Student: The target is the Lin1244/Lin1753-like N-terminal domain-containing protein from Peptoniphilus.

Target sequence: MARPIIKGIDYYPLNVDFLNDLKIKRVIKACGPSSVAIIVFLLGNIYKDEGYFMRWNEDICFLIADEIGVKEVYVDETVKKCLQVGLFDCELFEKYKVLTSKGIQKRFFEITKRRKNIHVISELLLINVAETGVNVAETGVNVAETGVIVSKSTQRKEKERKEKKSKERELYNNLALFNNALKHKITLQALSKIKEKYDLNLFLEKIKESTWIRENIDLNKASDDFLLKISRGDYKTYKTKNKNSFHNFQGITDSYTSDELEDVARKKREEAYEKYDLR

Starting binder: MLFSFYRKGKSPEEVIKKAVEVLGVRDDGGDMVLFVDPSNKEGQKLVAAFFLVARELGLERIKELLRAFIKSR

The two are predicted to dock like this:
């Protein structure tokens, strides 16, 4: 059976020159020096739990303010300024109420590049994960659990251009995730058709629930009715044969103990340190 | 307040030494890098204190202190 996916990281590098970043300087100037502590705690929360993003709401704001010993309004204003200067991505915050950035994601995926499986939510990606050489494990995020409400306001053409570029990047990332799971590679055209009617993350989740679908189905040739049945999880109706399938069970148990997983994480950190030294 | 967790009469230099003792510090080809454990709350408070002090002392002085501390190990 599949092992739990480790989402966060044990250690992350933080450059001592962190304060020389122009975006950081602008936040400090607007919000005062204690905003540095807020930013440090935000980075810690991002890397600790989800690895490359965090959810943002009033409860999280309270917890950070309480931990640091400052007022909630100060934390909230600091986060707003971080968004204004682009330290965190505004589009993803507006859509999903999450804090992340291209830089955070690049660092996370570099650190985790040798990890066996990585939890990826395609809608949150700002970089091309396939180009990083990272092994991606697909898990869906329940949109209702994130509290994300997709809304669209009247905007200028410039915003439409950003949205189009973000959608193209999202589609290519999903192509990589689907082709990692499927035996029969899906084309971009077929994936785009599925995206018109279905949430790709939820659809991929349904595909991953069935080994039969992953191994036997060519989504490029799937009818609209069949796609609907996959989206509902109704794929059991296509398996009418009662065969004893026990003869194909060998060689699928790849398991690590918790000690082995810790050793792998430690080696990845040491290897990254050695390569980092060459720059 | 945030500053309270390092104001036990310690100098800025003592805060930097404490931060380096608790955190990993590496000289990465001329860049000084902290290795931070995001699950350690006291470590994160110390990272925050480190940068507040670094802002006060200036990065050139901080890098001097870090190199000196690394050599003394």
């Amino acid at each position: 059976m599949a092992r739990p996916i480790i989402k966060g990281i044990d250690y992350y590098p933080l450059n001592v020159d962190f304060l020389n970043d122009l975006k950081i300087k602008r936040v400090i100037k607007a919000c005062g020096p204690s905003s540095v502590a807020i930013i440090v705690f935000l980075l810690g929360n991002i890397y600790k739990d989800e690895g490359y993003f965090m959810r943002w709401n009033e409860d999280i704001c309270f917890l950070i303010a309480d931990e640091i010993g400052v007022k909630e309004v100060y934390v909230d204003e600091t986060v707003k300024k971080c968004l204004q200067v682009g330290l965190f991505d505004c589009e993803l915050f507006e859509k999903y109420k999450v804090l992340t950035s291209k830089g955070i994601q690049k660092r996370f995926f570099e650190i985790t590049k040798r990890r066996k499986n990585i939890h990826v939510i395609s809608e949150l990606l700002l970089i091309n994960v396939a180009e990083t050489g990272v092994n991606v494990a697909e898990t869906g995020v329940n949109v209702a659990e994130t509290g994300v409400i997709v809304s669209k306001s009247t905007q200028r053409k410039e915003k439409e251009r950003k949205e189009k570029k973000s959608k193209e990047r999202e589609l290519y990332n999903n192509l990589a995730l689907f082709n990692n799971a499927l035996k029969h590679k899906i084309t971009l055209q077929a994936l785009s058709k599925i995206k018109e009617k279905y949430d790709l993350n939820l659809f991929l989740e349904k595909i991953k629930e069935s080994t039969w679908i992953r191994e036997n189905i060519d989504l490029n040739k799937a009818s609209d009715d069949f796609l609907l049945k996959i989206s509902r999880g109704d794929y059991k109706t296509y398996k009418t044969k009662n065969k004893n399938s026990f003869h194909n069970f060998q060689g699928i148990t790849d398991s690590y103990t918790s000690d082995e997983l810790e050793d792998v994480a430690r080696k990845k950190r040491e290897e990254a340190y050695e390569k980092y030294d060459l720059r | 307040m945030l500053f309270s967790f390092y104001r036990k009469g310690k100098s800025p230099e003592e805060v930097i030494k404490k931060a380096v003792e608790v955190l990993g510090v590496r000289d990465d080809g001329g860049d000084m890098v902290l290795f931070v454990d995001p699950s350690n709350k006291e470590g994160q408070k110390l990272v925050a204190a480190f940068f507040l002090v670094a802002r006060e002392l200036g990065l050139e002085r901080i890098k001097e202190l870090l190199r000196a501390f690394i050599k003394s190990r």

Tutor: All structures and changes in binding here are computed, not measured.

Student: Does the A54→V variant represent a predicted improvement in binding?

Tutor: Yes, an improvement, and it becomes the incumbent. In the binder's second helix, A54 grazes target L19, whereas valine grazes target V16. The pose shifts: binder R55 reaches target L19, and binder D31 no longer sits near the like-charged target D17, though binder K63 loses its salt bridge to D17. The gain may come from this repositioning, since valine itself touches so little.

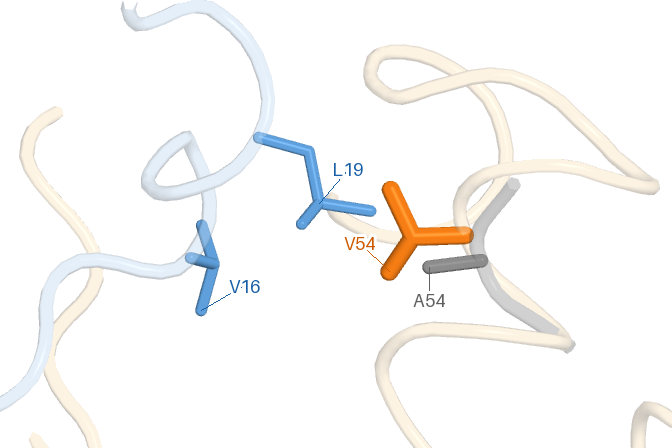
A54→V beside target V16 and L19, with the old side chain gray, the new one orange and target residues blue. Dashes in these pictures mark polar contacts in a single prediction; a bond that most other predictions lack is treated as absent in the text.

Student: Does D27→E improve predicted binding?

Tutor: No, it's roughly neutral. Neither acid, on the binder's first strand, makes lasting contact with the target. The incumbent stays.

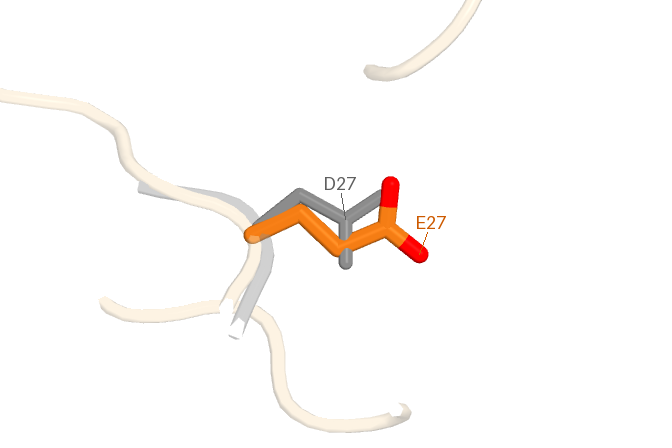
D27→E, with no target residue close enough to draw.

Student: Is the D37→E + F50→W + L52→M variant predicted to bind worse than the incumbent?

Tutor: Yes, far worse. Binder loop residue D37 rests against target Y11, while glutamate only brushes D10 and Y11. In the second helix, tryptophan keeps phenylalanine's contact with target V16, and methionine keeps target P33 but loses V36. Binder F51 also leaves target V16. The longer or bulkier side chains may disturb the fit, but none can be blamed individually.

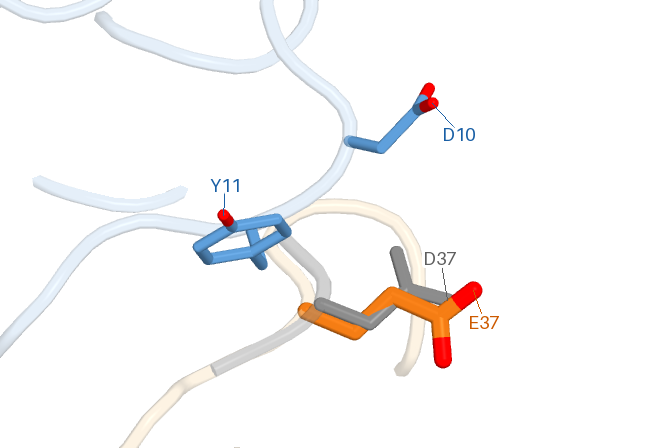
D37→E beside target D10 and Y11.

Student: F5→K + P38→G + A48→G: keep or toss, going by predicted binding?

Tutor: Toss; it worsens greatly. Binder F5, in the opening loop, loses target I68, and helical position 48 loses target A37. Loop residue P38 nestles among target Y12, G44, Y47 and K48; glycine gives that up for a backbone hydrogen bond to target D10. Lost packing and added flexibility are plausible causes, though this step can't separate the substitutions.

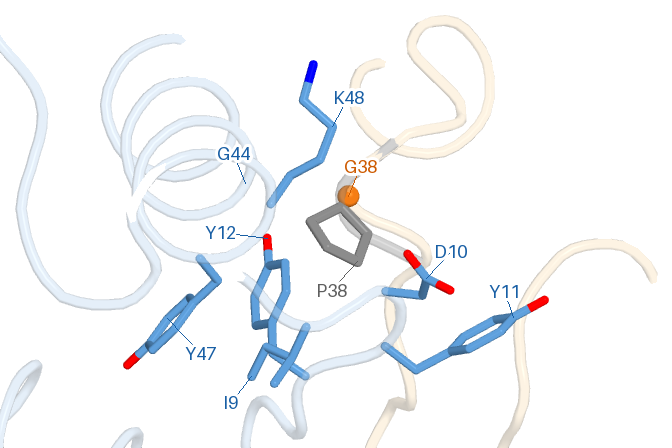
P38→G among target I9, D10, Y11, Y12, G44, Y47 and K48.

Student: With F5→N, is modelled binding tightened or loosened?

Tutor: Seemingly neither, so the incumbent stands. Asparagine lets go of target I68, but binder L2 and Y6 pick it up, perhaps compensating.

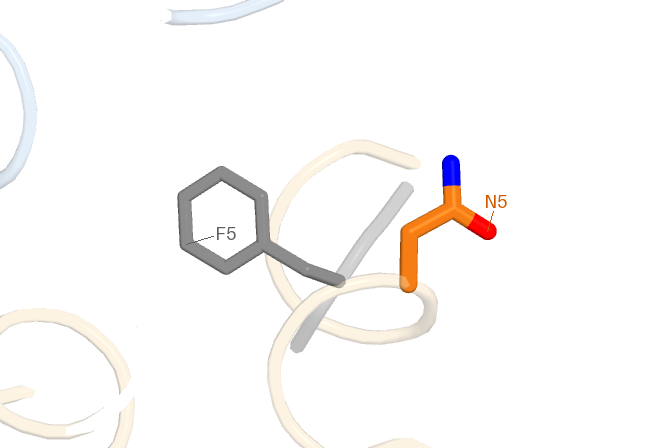
F5→N, with no target residue near enough to show.

Student: Does the F51→M variant represent an improvement in computed binding?

Tutor: No; it is neither better nor worse, and F51 stays. From the second helix, the ring lies against target L14, V16, F18 and L19. Methionine keeps all but V16, which binder L66 now touches. This greasy patch apparently accepts a flexible hydrophobic side chain too.

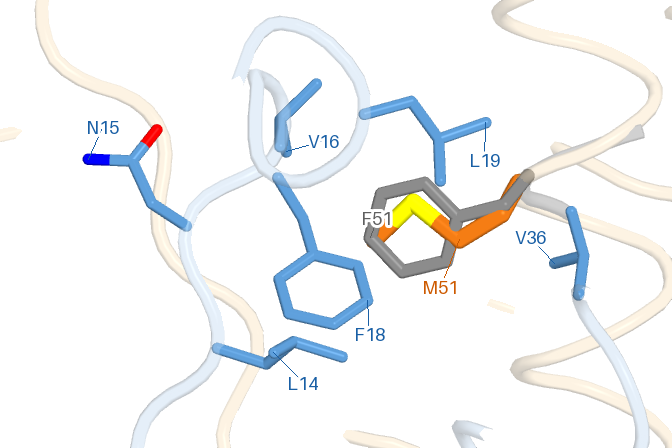
F51→M among target L14, N15, V16, F18, L19 and V36.

Student: Does F3→M improve predicted binding?

Tutor: No, it makes little difference and isn't retained. In the binder's opening loop, F3 touches target S34, A37 and I68, while methionine settles on target P33. That loop seems to have more than one acceptable arrangement.

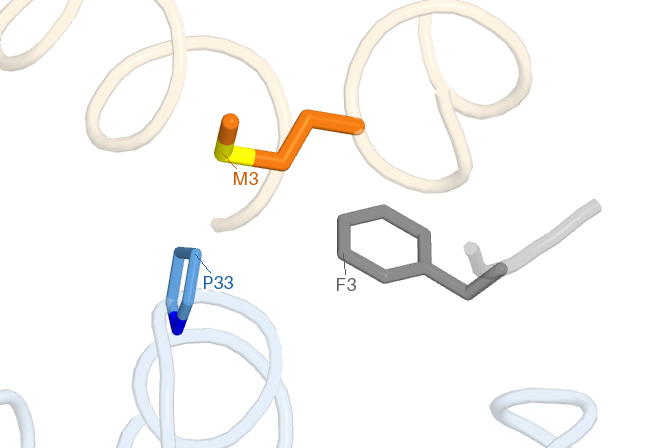
F3→M beside target P33.

Student: Is the F5→E variant expected to bind worse than the incumbent?

Tutor: No, they're comparable, and F5 remains. Contact with target I68 again disappears, while binder Y6 leans on target F41 and hydrogen-bonds to the I68 backbone. With both asparagine and glutamate tolerated, this ring looks dispensable.

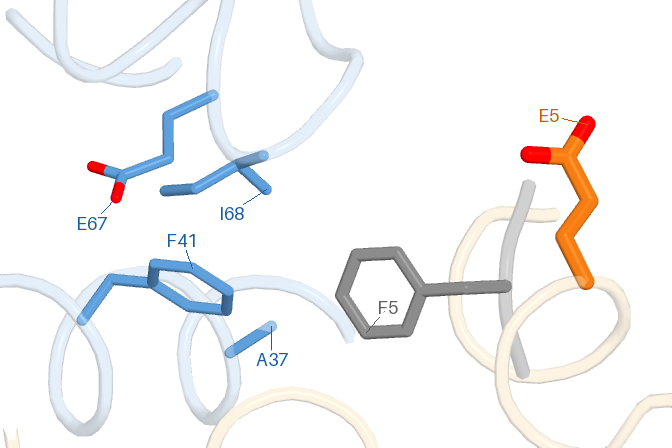
F5→E near target A37, F41, E67 and I68.

Student: P38→D: keep or toss, as far as predicted binding goes?

Tutor: Toss; it falls sharply. Aspartate hydrogen-bonds with target D10, Y12 and K48, but gives up proline's packing against Y12, G44, Y47 and K48. The pose moves, and binder L34 loses target V16. Polar bonds seem a poor substitute for a compact ring in this partly aromatic pocket.

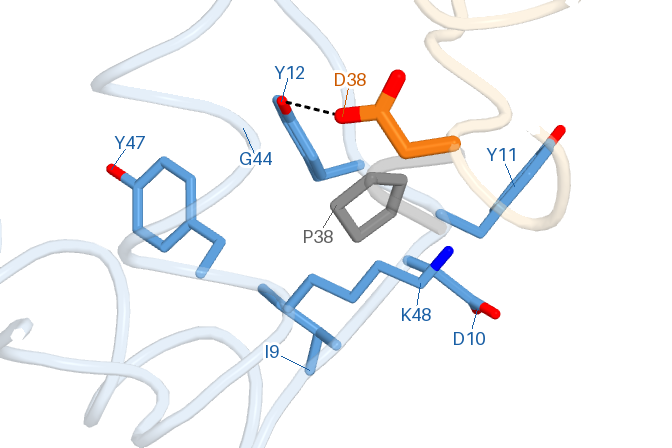
P38→D among target I9, D10, Y11, Y12, G44, Y47 and K48.

Student: With F5→N + L34→F + L59→N, is predicted binding tightened or loosened?

Tutor: Loosened, by the look of it, so all are dropped. Position 5 loses target I68, which was harmless alone. On the binder's second strand, F34 preserves leucine's backbone bond to target L14 and its contact with V16. In the third helix, N59 keeps target D17 but trades V16 for N20, and binder F50 loses V16 too. Poorer hydrophobic cover there may be the cost, through position 34, 59 or both.

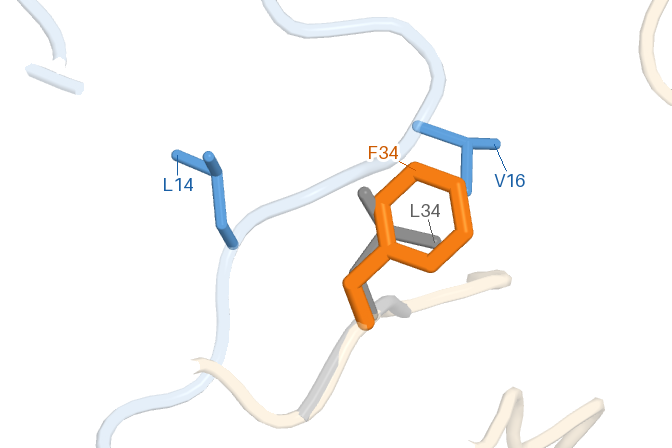
L34→F beside target L14 and V16.

Student: Does the D37→N variant represent a predicted gain in binding?

Tutor: No; it comes out about level, leaving the incumbent in place. Asparagine rests on target Y11 as aspartate does, suggesting the charge is unnecessary.

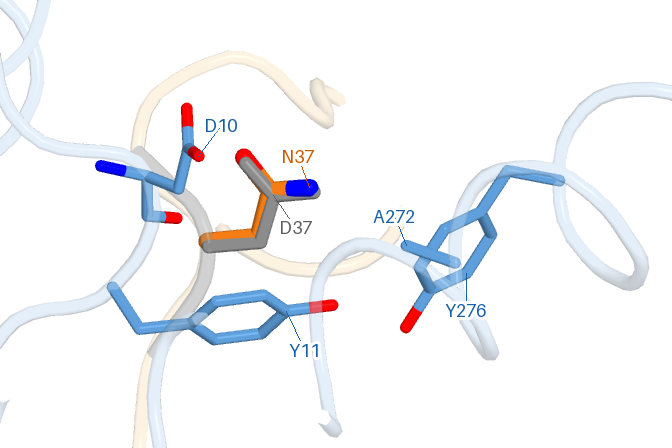
D37→N near target D10, Y11, A272 and Y276.

Student: Does I16→V + D37→N + K41→T improve modelled binding?

Tutor: Yes, and this becomes the incumbent. Binder position 16, in the first helix, has no stable target contact before or after, and N37 now only skims target D10 and Y11. In the second helix, threonine forfeits lysine's salt bridge to target E67, but still touches it and adds target F41. Binder M1 and F3 gain hydrogen bonds to target S34, and binder L2 meets target P33. D37→N was neutral alone, but the credit can't be pinned on any one substitution.

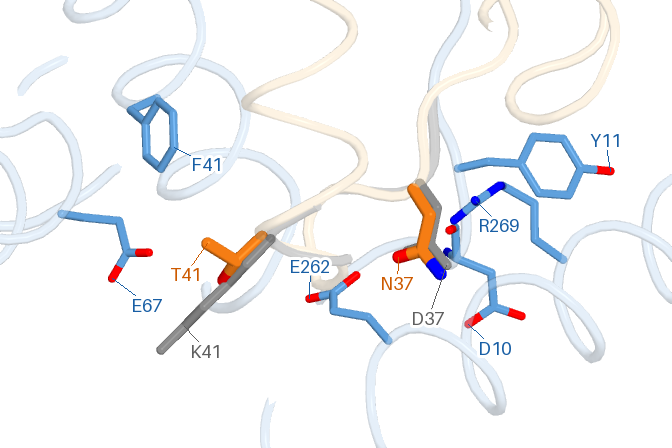
K41→T and D37→N near target D10, Y11, F41, E67, E262 and R269.

Student: Is the V33→T variant worse than the new incumbent in predicted binding?

Tutor: No, they're similar, and valine stays. On the binder's second strand, both touch target P13, probably because their branched shapes match. Binder F3 loses its hydrogen bond to target S34 without evident cost.

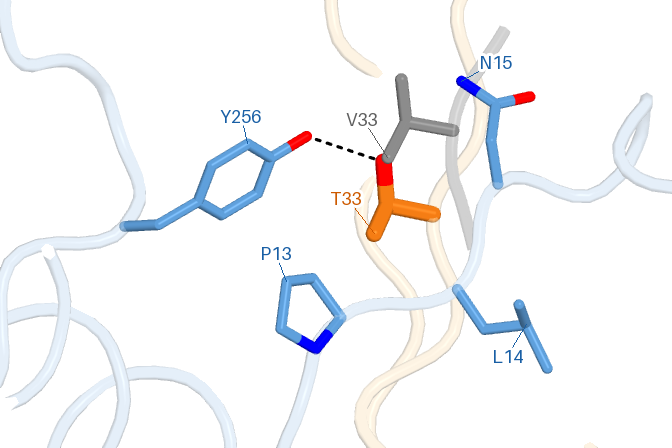
V33→T near target P13, L14, N15 and Y256.

Student: V36→F: keep or toss, on computed binding?

Tutor: Toss; it is much worse. On that same strand, both residues form a backbone bond with target Y12 and lie against Y12 and L14. But the pose shifts, and the binder's opening loop loses its hydrogen bonds to target S34. The ring is probably too bulky to sit there without displacing the binder.

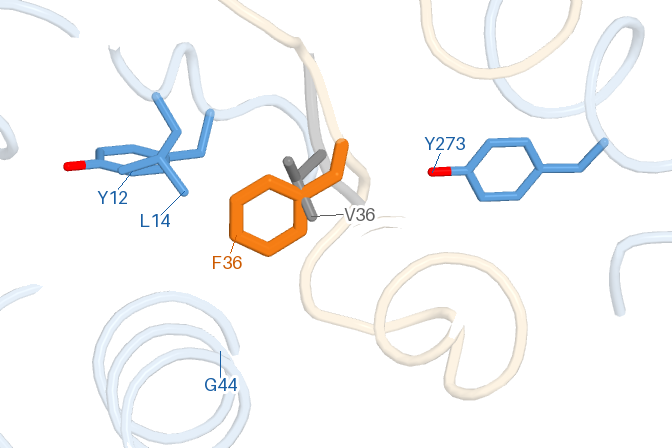
V36→F among target Y12, L14, G44 and Y273.

Student: With P38→Y, is binding predicted to tighten or loosen?

Tutor: To loosen, and by a lot. Tyrosine keeps target Y12, G44 and Y47, adds L43 and a backbone bond to D10, but loses Y11 and K48. The pose changes, pulling binder L34 off target V16. Since smaller, charged and larger replacements all appear in much poorer variants, proline's shape and rigidity likely matter.

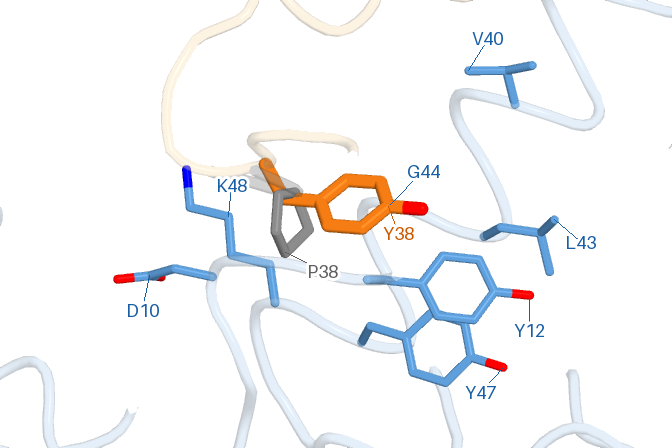
P38→Y among target D10, Y12, V40, L43, G44, Y47 and K48.

Student: Which design is best overall?

Tutor: The one carrying I16→V + D37→N + K41→T + A54→V, predicted to bind far better than the start.

Final binder: MLFSFYRKGKSPEEVVKKAVEVLGVRDDGGDMVLFVNPSNTEGQKLVAAFFLVVRELGLERIKELLRAFIKSR

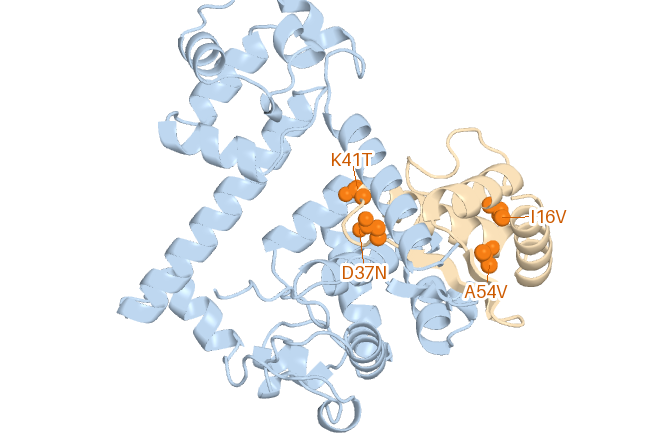
The whole final complex, with the target pale blue, the binder pale orange and the changed side chains as orange spheres.

Student: What does this target want from a binder?

Tutor: The predictions favor a strand whose backbone pairs through binder M32, L34 and V36 with target V16, L14 and Y12. They favor a compact side chain at binder 36, and proline at 38 against target Y12, G44, Y47 and K48. Hydrophobic residues at binder 50, 51 and 59 cover the patch around target V16, with phenylalanine or methionine serving at 51, and valine is preferred to alanine at 54.

Binder K45 keeps a salt bridge to target E67, while the one from position 41 appears expendable. Binder positions 3, 5, 27 and 33 tolerate the individual substitutions tried, as does 37 with asparagine. The predictions argue against bulk at 36 and against replacing P38, even for extra hydrogen bonds, and more tentatively against thinning the cover over target V16.